Engineer: Which surface does the binder cover on our target, the C-glycoside deglycosidase beta subunit domain-containing protein from Thermofilaceae?

Target sequence: MAFLPRALLKRLYVKGSMKLEHGYLSFKLKNSLATASLNAPVKVKVDDAEVKPEEVVIVVSGRTLKSSEISEANPVEVPVGTEVEVRIPGSYAPGKHKVALEISVKGYGRGSFEVEDEAK

Starting minibinder, 88 residues: SIFNNPRLAGDPAWRKFIRVYRRFVRIADRYGFFEGRVAPSQPEIALRLQDAYEIFLFIAEHYAAGRLTAADLEALIRFLERYVDRIQ

Predicted starting complex, target first:
Amino acid sequence: MAFLPRALLKRLYVKGSMKLEHGYLSFKLKNSLATASLNAPVKVKVDDAEVKPEEVVIVVSGRTLKSSEISEANPVEVPVGTEVEVRIPGSYAPGKHKVALEISVKGYGRGSFEVEDEAK
Amino acid sequence: SIFNNPRLAGDPAWRKFIRVYRRFVRIADRYGFFEGRVAPSQPEIALRLQDAYEIFLFIAEHYAAGRLTAADLEALIRFLERYVDRIQ
């Protein structure tokens, strides 16, 4: 099974979407490619530090769930045009942060990418 | 080659995709990409060439397998055109 290309996945990141909220860092992806079904937890690193999947919150299509809940039995469908918000608990400083994501999409495989954005 | 698929030769969306792939090949050939000779002094271009090639392979595979629709391919062609324009 082929891996999802990193350059294709980087397109999904919404530039300037990184925010510091009370108690968490958030950012957004927008599915601008093809309808996708996430079938495994989204793995996240912030500034090269792993975040436990049960702490990662995914907000999509009116649903709020922990990344650890995503599985073959509980997939998350993301139609074209749909935004996905990712929330990471913790106290983060204002300024640049690097986020790395690994995603798994039914029928297409796994892929990862890295972006840097200004948290405000 | 996955890009020389006789079953898809008459497919209009596939033909558009192949035209963009040929543009990529012309750029990649300038740098010796397919011979493994990408210039060490330009690592960003080398990375963009590899990334683009992986996207072309991915799309070709999944379109040929019927997992991507012609509409999906048309949207990806627009993305690829912009991506190829920015390699250099």
């Amino acid at each position: 099974m082929a891996f999802l290309p990193r350059a294709l996945l980087k397109r999904l990141y919404v530039k300037g979407s990184m925010k510091l909220e009370h108690g968490y860092l958030s950012f957004k992806l927008k599915n601008s490619l093809a309808t996708a079904s996430l079938n495994a937890p989204v793995k996240v690193k912030v500034d090269d530090a792993e975040v436990k999947p049960e702490e990662v919150v995914i907000v999509v299509s009116g649903r709020t769930l922990k990344s650890s809940e995503i599985s073959e039995a509980n997939p998350v469908e993301v139609p074209v045009g749909t935004e996905v918000e990712v929330r990471i608990p913790g106290s983060y400083a204002p300024g640049k942060h690097k986020v790395a994501l690994e995603i798994s999409v039914k029928g297409y495989g796994r892929g990862s990418f890295e972006v840097e954005d200004e948290a405000k | 080659s996955i890009f020389n698929n006789p079953r898809l030769a008459g497919d209009p969306a596939w033909r558009k995709f192949i035209r963009v792939y040929r543009r990529f090949v012309r750029i990649a050939d300038r740098y010796g990409f397919f011979e493994g000779r990408v210039a060490p002094s330009q690592p960003e271009i080398a990375l963009r060439l590899q990334d683009a090639y992986e996207i072309f392979l991915f799309i070709a595979e999944h379109y040929a397998a019927g997992r991507l629709t012609a509409a999906d391919l048309e949207a990806l062609i627009r993305f690829l055109e912009r991506y190829v324009d920015r390699i250099q």

Analyst: It covers a largely nonpolar patch of target L4, P5, A7 and L8, bordered by R6, R11, G107 and Y108. The binder meets it with D51, I55, F58 and H62 on helix 3, R67 and L68 in a loop, and F79 and Y83 on helix 4. All structures and outcomes here are computed, and none is measured.

Engineer: What does F79V do on helix 4?

Analyst: It ranks about level with the start. Phenylalanine lies against target L8 and R11, while valine reaches only R11, so the L8 contact seems dispensable here. The parent sequence, meaning the best design so far, keeps F79.

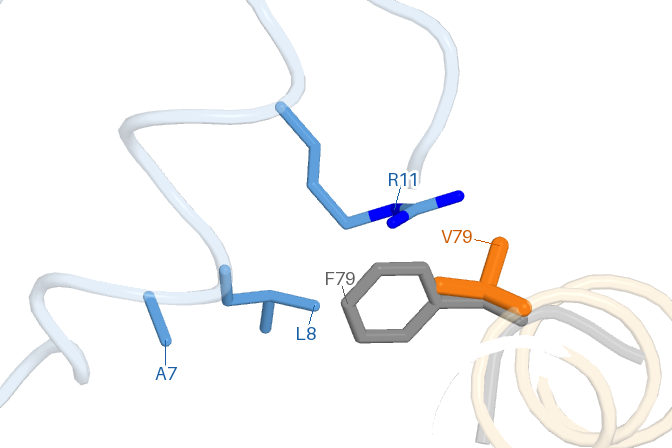
F79V is shown with the old side chain in gray, the new in orange, and target A7, L8 and R11 in blue. Here and below, any dashes link polar atoms that lie close in one sampled model; some don't hold up in repeat predictions, and the text doesn't count them.

Engineer: And D51E, on helix 3?

Analyst: Predicted affinity decreases. Aspartate sits against target R6 and A7, whereas the glutamate variant cannot be placed reliably. The charge is the same, so the extra length may be a poor fit.

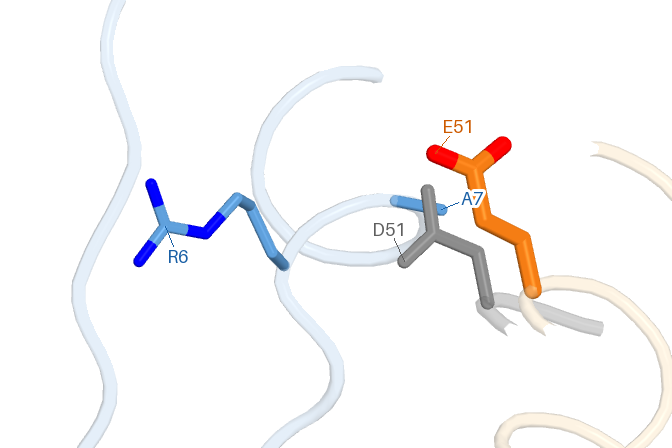
D51E is shown beside target R6 and A7.

Engineer: What about reversing a charge with R82E?

Analyst: It ranks far better and becomes the parent sequence. This helix 4 arginine has no lasting target contact, and glutamate only grazes target R11. The gain plausibly comes from replacing repulsion with attraction near that positive residue.

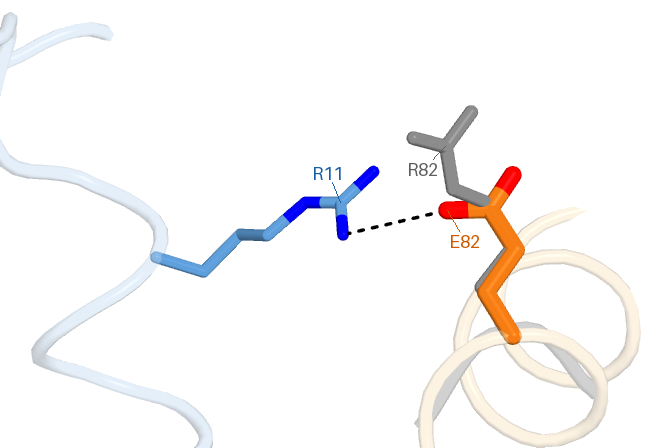
R82E is shown near target R11.

Engineer: How does I55R fare?

Analyst: It is far inferior by the score. Isoleucine on helix 3 nestles against target P5, A7 and L8, and with arginine no dependable binding arrangement emerges. That nonpolar patch probably cannot accommodate a long, charged side chain.

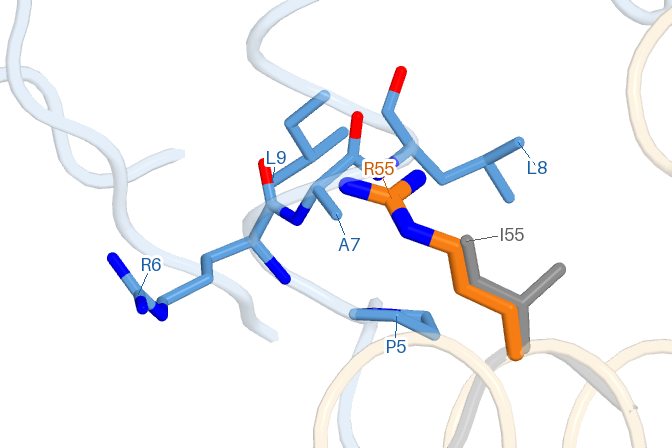
The I55R variant is laid onto the earlier design's pose, beside target P5, A7 and L8.

Engineer: Suppose E54D and F79Q come together?

Analyst: The modelled interface deteriorates sharply. On helix 3, the shorter D54 keeps little of the contact with target P5. Q79 leaves target L8 but hydrogen-bonds to R11 and the S32 backbone, and binder L76 gains contact with target L33. The new bonds may not repay the lost packing, though neither mutation can be blamed alone.

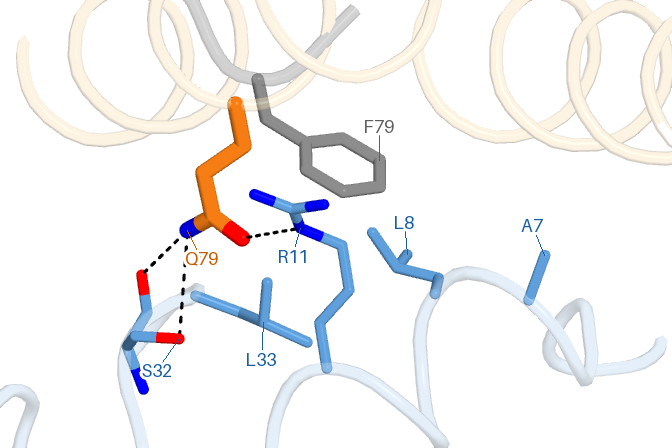
F79Q is shown with target L8, R11, S32 and L33.

Engineer: And R67L with L76F?

Analyst: This variant ranks far worse. In the parent sequence, loop residue R67 rests on target G107 and Y108, hydrogen-bonds to the G107 backbone, and bonds to Y108 through its own backbone. L76 on helix 4 just brushes target L8 and L33. The variant's placement is too uncertain to assign new contacts.

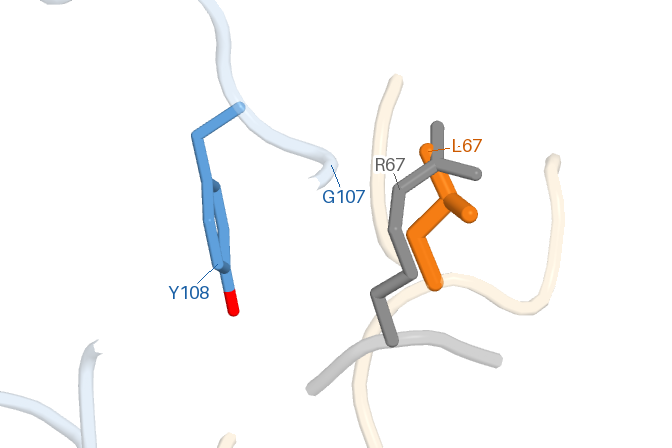
R67L is shown beside target G107 and Y108.

Engineer: What does R67S do alone?

Analyst: Predicted affinity decreases steeply, again without a trustworthy pose. Serine is probably too short to replace arginine's packing and hydrogen bonding around target G107 and Y108.

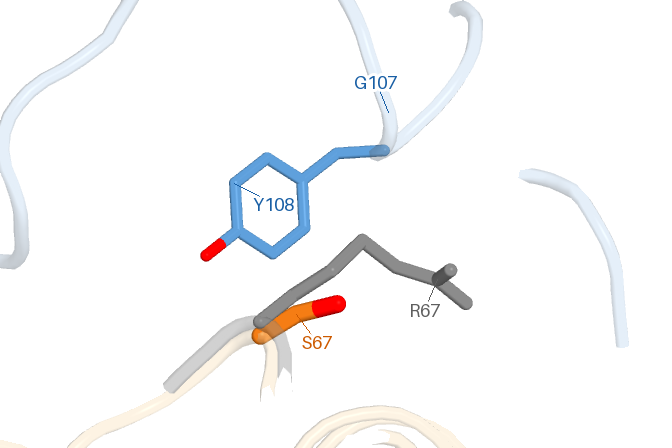
R67S is shown next to target G107 and Y108.

Engineer: How about D72M plus F79Y, both on helix 4?

Analyst: The ranking is essentially unchanged, so neither is kept. D72 skims target L33 and A34, while methionine settles against A34. Tyrosine retains the ring's contacts with target L8 and R11 and adds a hydrogen bond to the A7 backbone. The added contacts bring no evident net benefit.

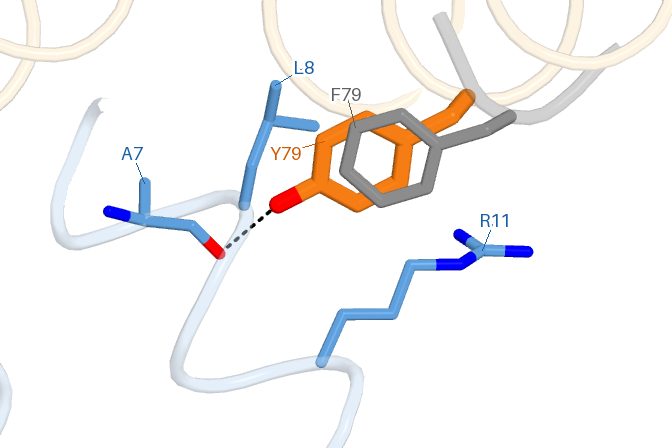
F79Y is shown with target A7, L8 and R11.

Engineer: What if F79V is paired with A75R?

Analyst: The pair is predicted to stabilize the complex, and both enter the parent sequence. A75 on helix 4 has no steady partner, but arginine reaches target V80 and hydrogen-bonds to the L33 backbone. V79 keeps target R11 and gives up L8. Binder F58, D72 and L76 also gain contacts with target F3, A34 and L33, respectively. Arginine's reach is a plausible cause, since F79V alone is neutral in the starting design, but valine may contribute in this setting.

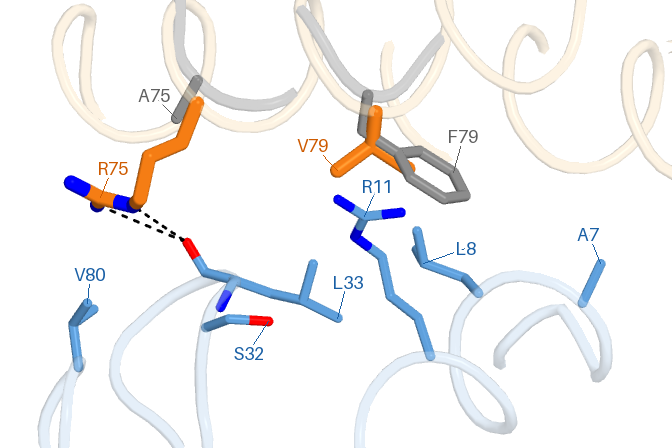
F79V and A75R are shown with target L8, R11, L33 and V80.

Engineer: Back on helix 3, what does D51K do?

Analyst: It ranks worse. Aspartate now forms a salt bridge with target R6 and touches A7. Lysine holds neither, and binder R67 stops packing against target Y108. With glutamate also unfavorable, this position seems to need both negative charge and short reach.

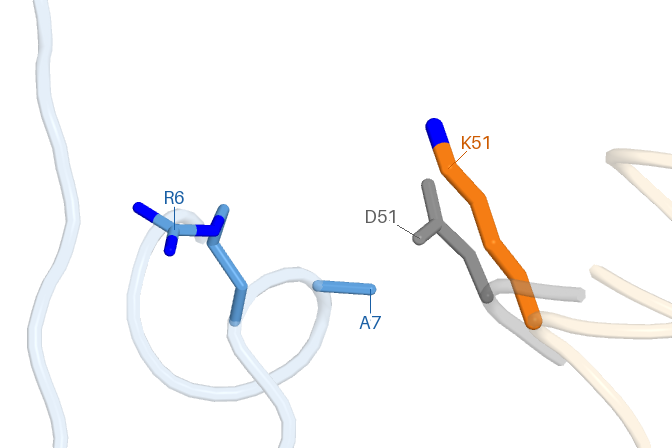
D51K is shown beside target R6 and A7.

Engineer: And L47Q, a turn away?

Analyst: Predicted affinity holds about steady, and L47 stays. Either side chain only brushes target R6, which suggests a tolerant position on the rim.

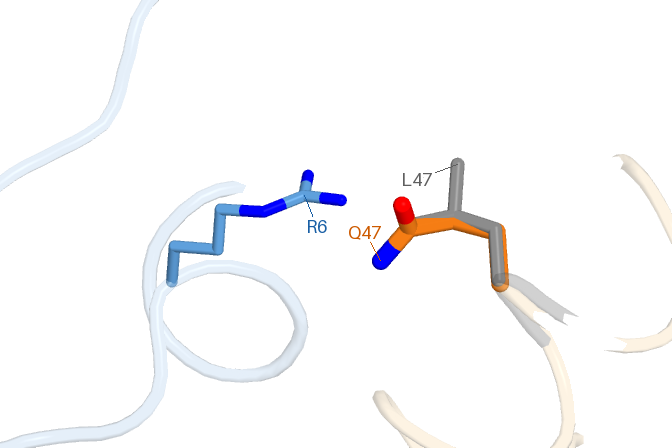
L47Q is shown near target R6.

Engineer: What happens with F58V?

Analyst: It is predicted to destabilize the complex greatly. The ring on helix 3 spans target F3, L4, P5, L8 and Y108, while valine reaches only P5. Binder D51 also loses its salt bridge to target R6, and binder R67 its hold on target G107. The ring therefore appears to seat its neighbors as well as cover the patch.

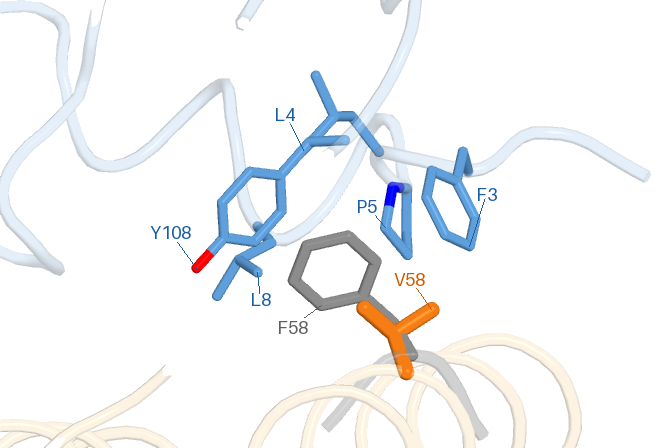
F58V is shown among target F3, L4, P5, L8 and Y108.

Engineer: How does Y83E compare?

Analyst: It is superior by the score and joins the parent sequence. Tyrosine on helix 4 touches target A7 and hydrogen-bonds to its backbone. Glutamate instead lies against target R11 in a salt bridge, and binder E82 also closes on R11. A flexible polar side chain may suit this charged edge better than a bulky ring.

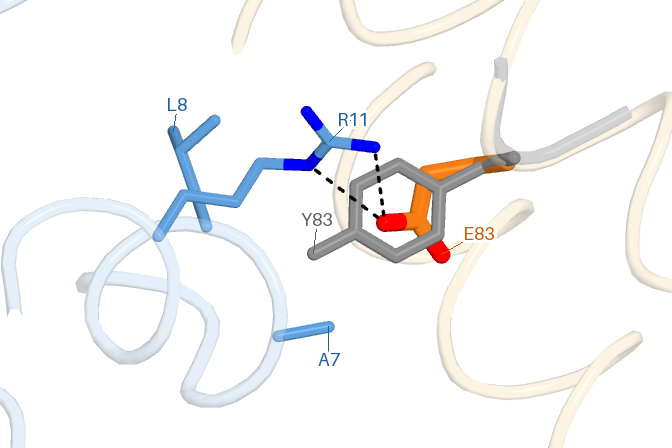
Y83E is shown with target A7, L8 and R11.

Engineer: What about R67I together with R75L?

Analyst: The modelled interface deteriorates. I67 still touches target Y108 and L75 still touches target V80, but the hydrogen bonds to G107, Y108 and L33 disappear. Binder E82 also stops packing against target R11. Nonpolar contact alone seems a poor substitute, though the two mutations' effects cannot be separated.

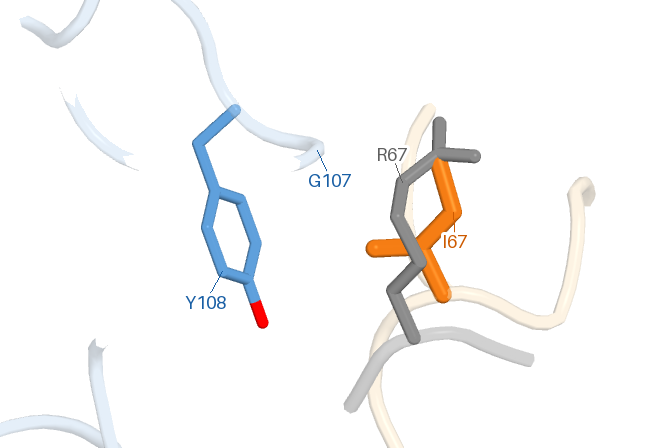
R67I is shown beside target G107 and Y108.

Engineer: And removing a charge with E83Q?

Analyst: It ranks about the same, so E83 stays. Glutamine gives up the salt bridge with target R11 and merely grazes A7, while binder E82 loses its packing on R11. The contacts do not explain this tie, which cautions against crediting the Y83E gain to the salt bridge alone.

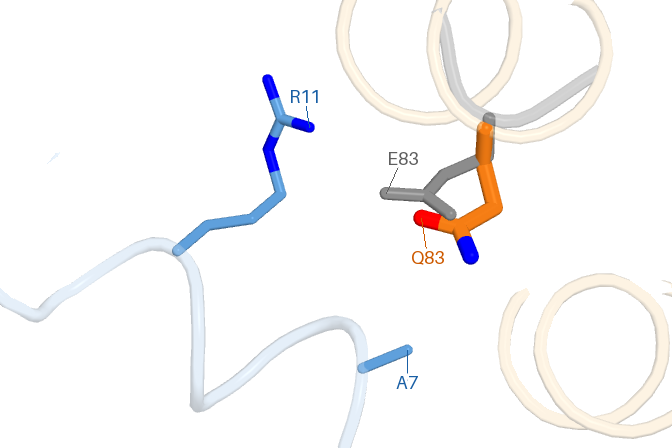
E83Q is shown near target A7 and R11.

Engineer: What if V79F restores the original ring?

Analyst: Predicted affinity decreases. Phenylalanine regains target L8 while keeping R11, but binder E82 no longer rests against R11. That loss is harmless with E83Q, so it is an incomplete explanation. Since valine and phenylalanine tie in the starting design, the preference probably depends on the changed neighbors on helix 4.

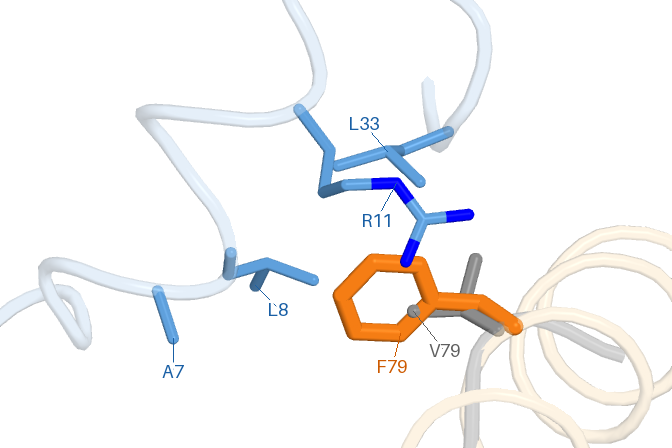
V79F is shown with target A7, L8, R11 and L33.

Engineer: How do F58Y and H62M do together on helix 3?

Analyst: The variant is inferior by the score. Tyrosine gains target F3 and a hydrogen bond to the Y108 backbone but loses L8. Methionine contacts target Y108 as histidine does, while binder R67 loses its packing on target G107 and Y108. The lost packing may outweigh the new bond, and either mutation could be responsible.

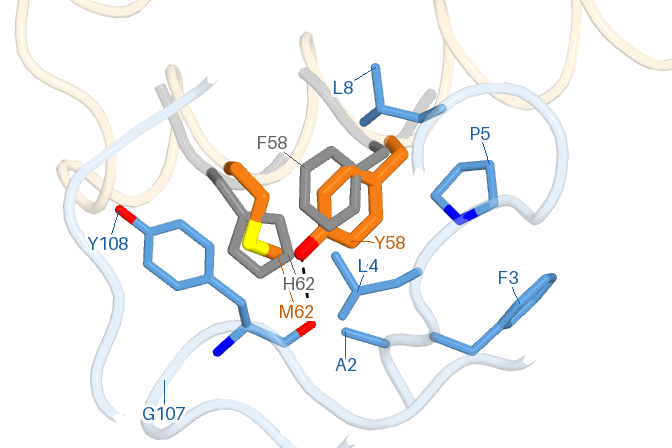
F58Y and H62M are shown with target F3, L4, P5, L8, G107 and Y108.

Engineer: Which design ranks best overall?

Analyst: The one carrying A75R, F79V, R82E and Y83E. It ranks far better than the start, and its interface is predicted with confidence.

Final sequence: SIFNNPRLAGDPAWRKFIRVYRRFVRIADRYGFFEGRVAPSQPEIALRLQDAYEIFLFIAEHYAAGRLTAADLERLIRVLEEEVDRIQ

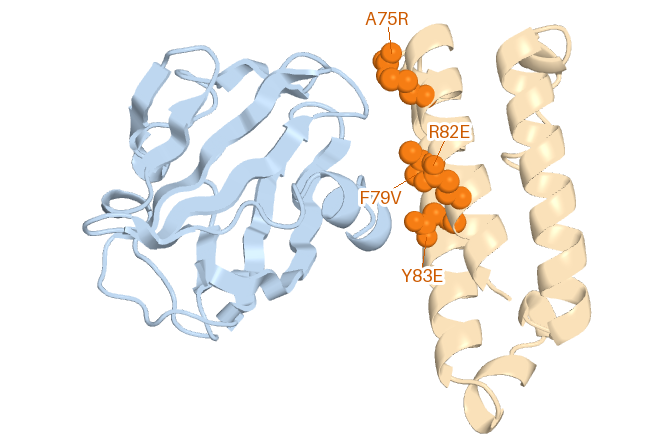
The final complex is shown with the target in pale blue, the binder in pale orange, and side chains that differ from the start as orange spheres.

Engineer: So what does this target want from a binder?

Analyst: The predictions favor a nonpolar center, with binder I55 and the F58 ring covering the patch around target P5 and L8. Around it they favor a short acid at binder position 51 for target R6, and arginine at binder position 67 for target G107 and Y108.

On helix 4, they favor R75 reaching target L33 and V80, together with a compact V79. Facing target R11, they favor glutamate at binder position 82 and either glutamate or glutamine at 83.

They disfavor arginine at binder position 55 or 82, a longer or positive side chain at 51, and small replacements for F58 or R67. Extra hydrogen bonds do not reliably help, particularly when central packing is lost along the way.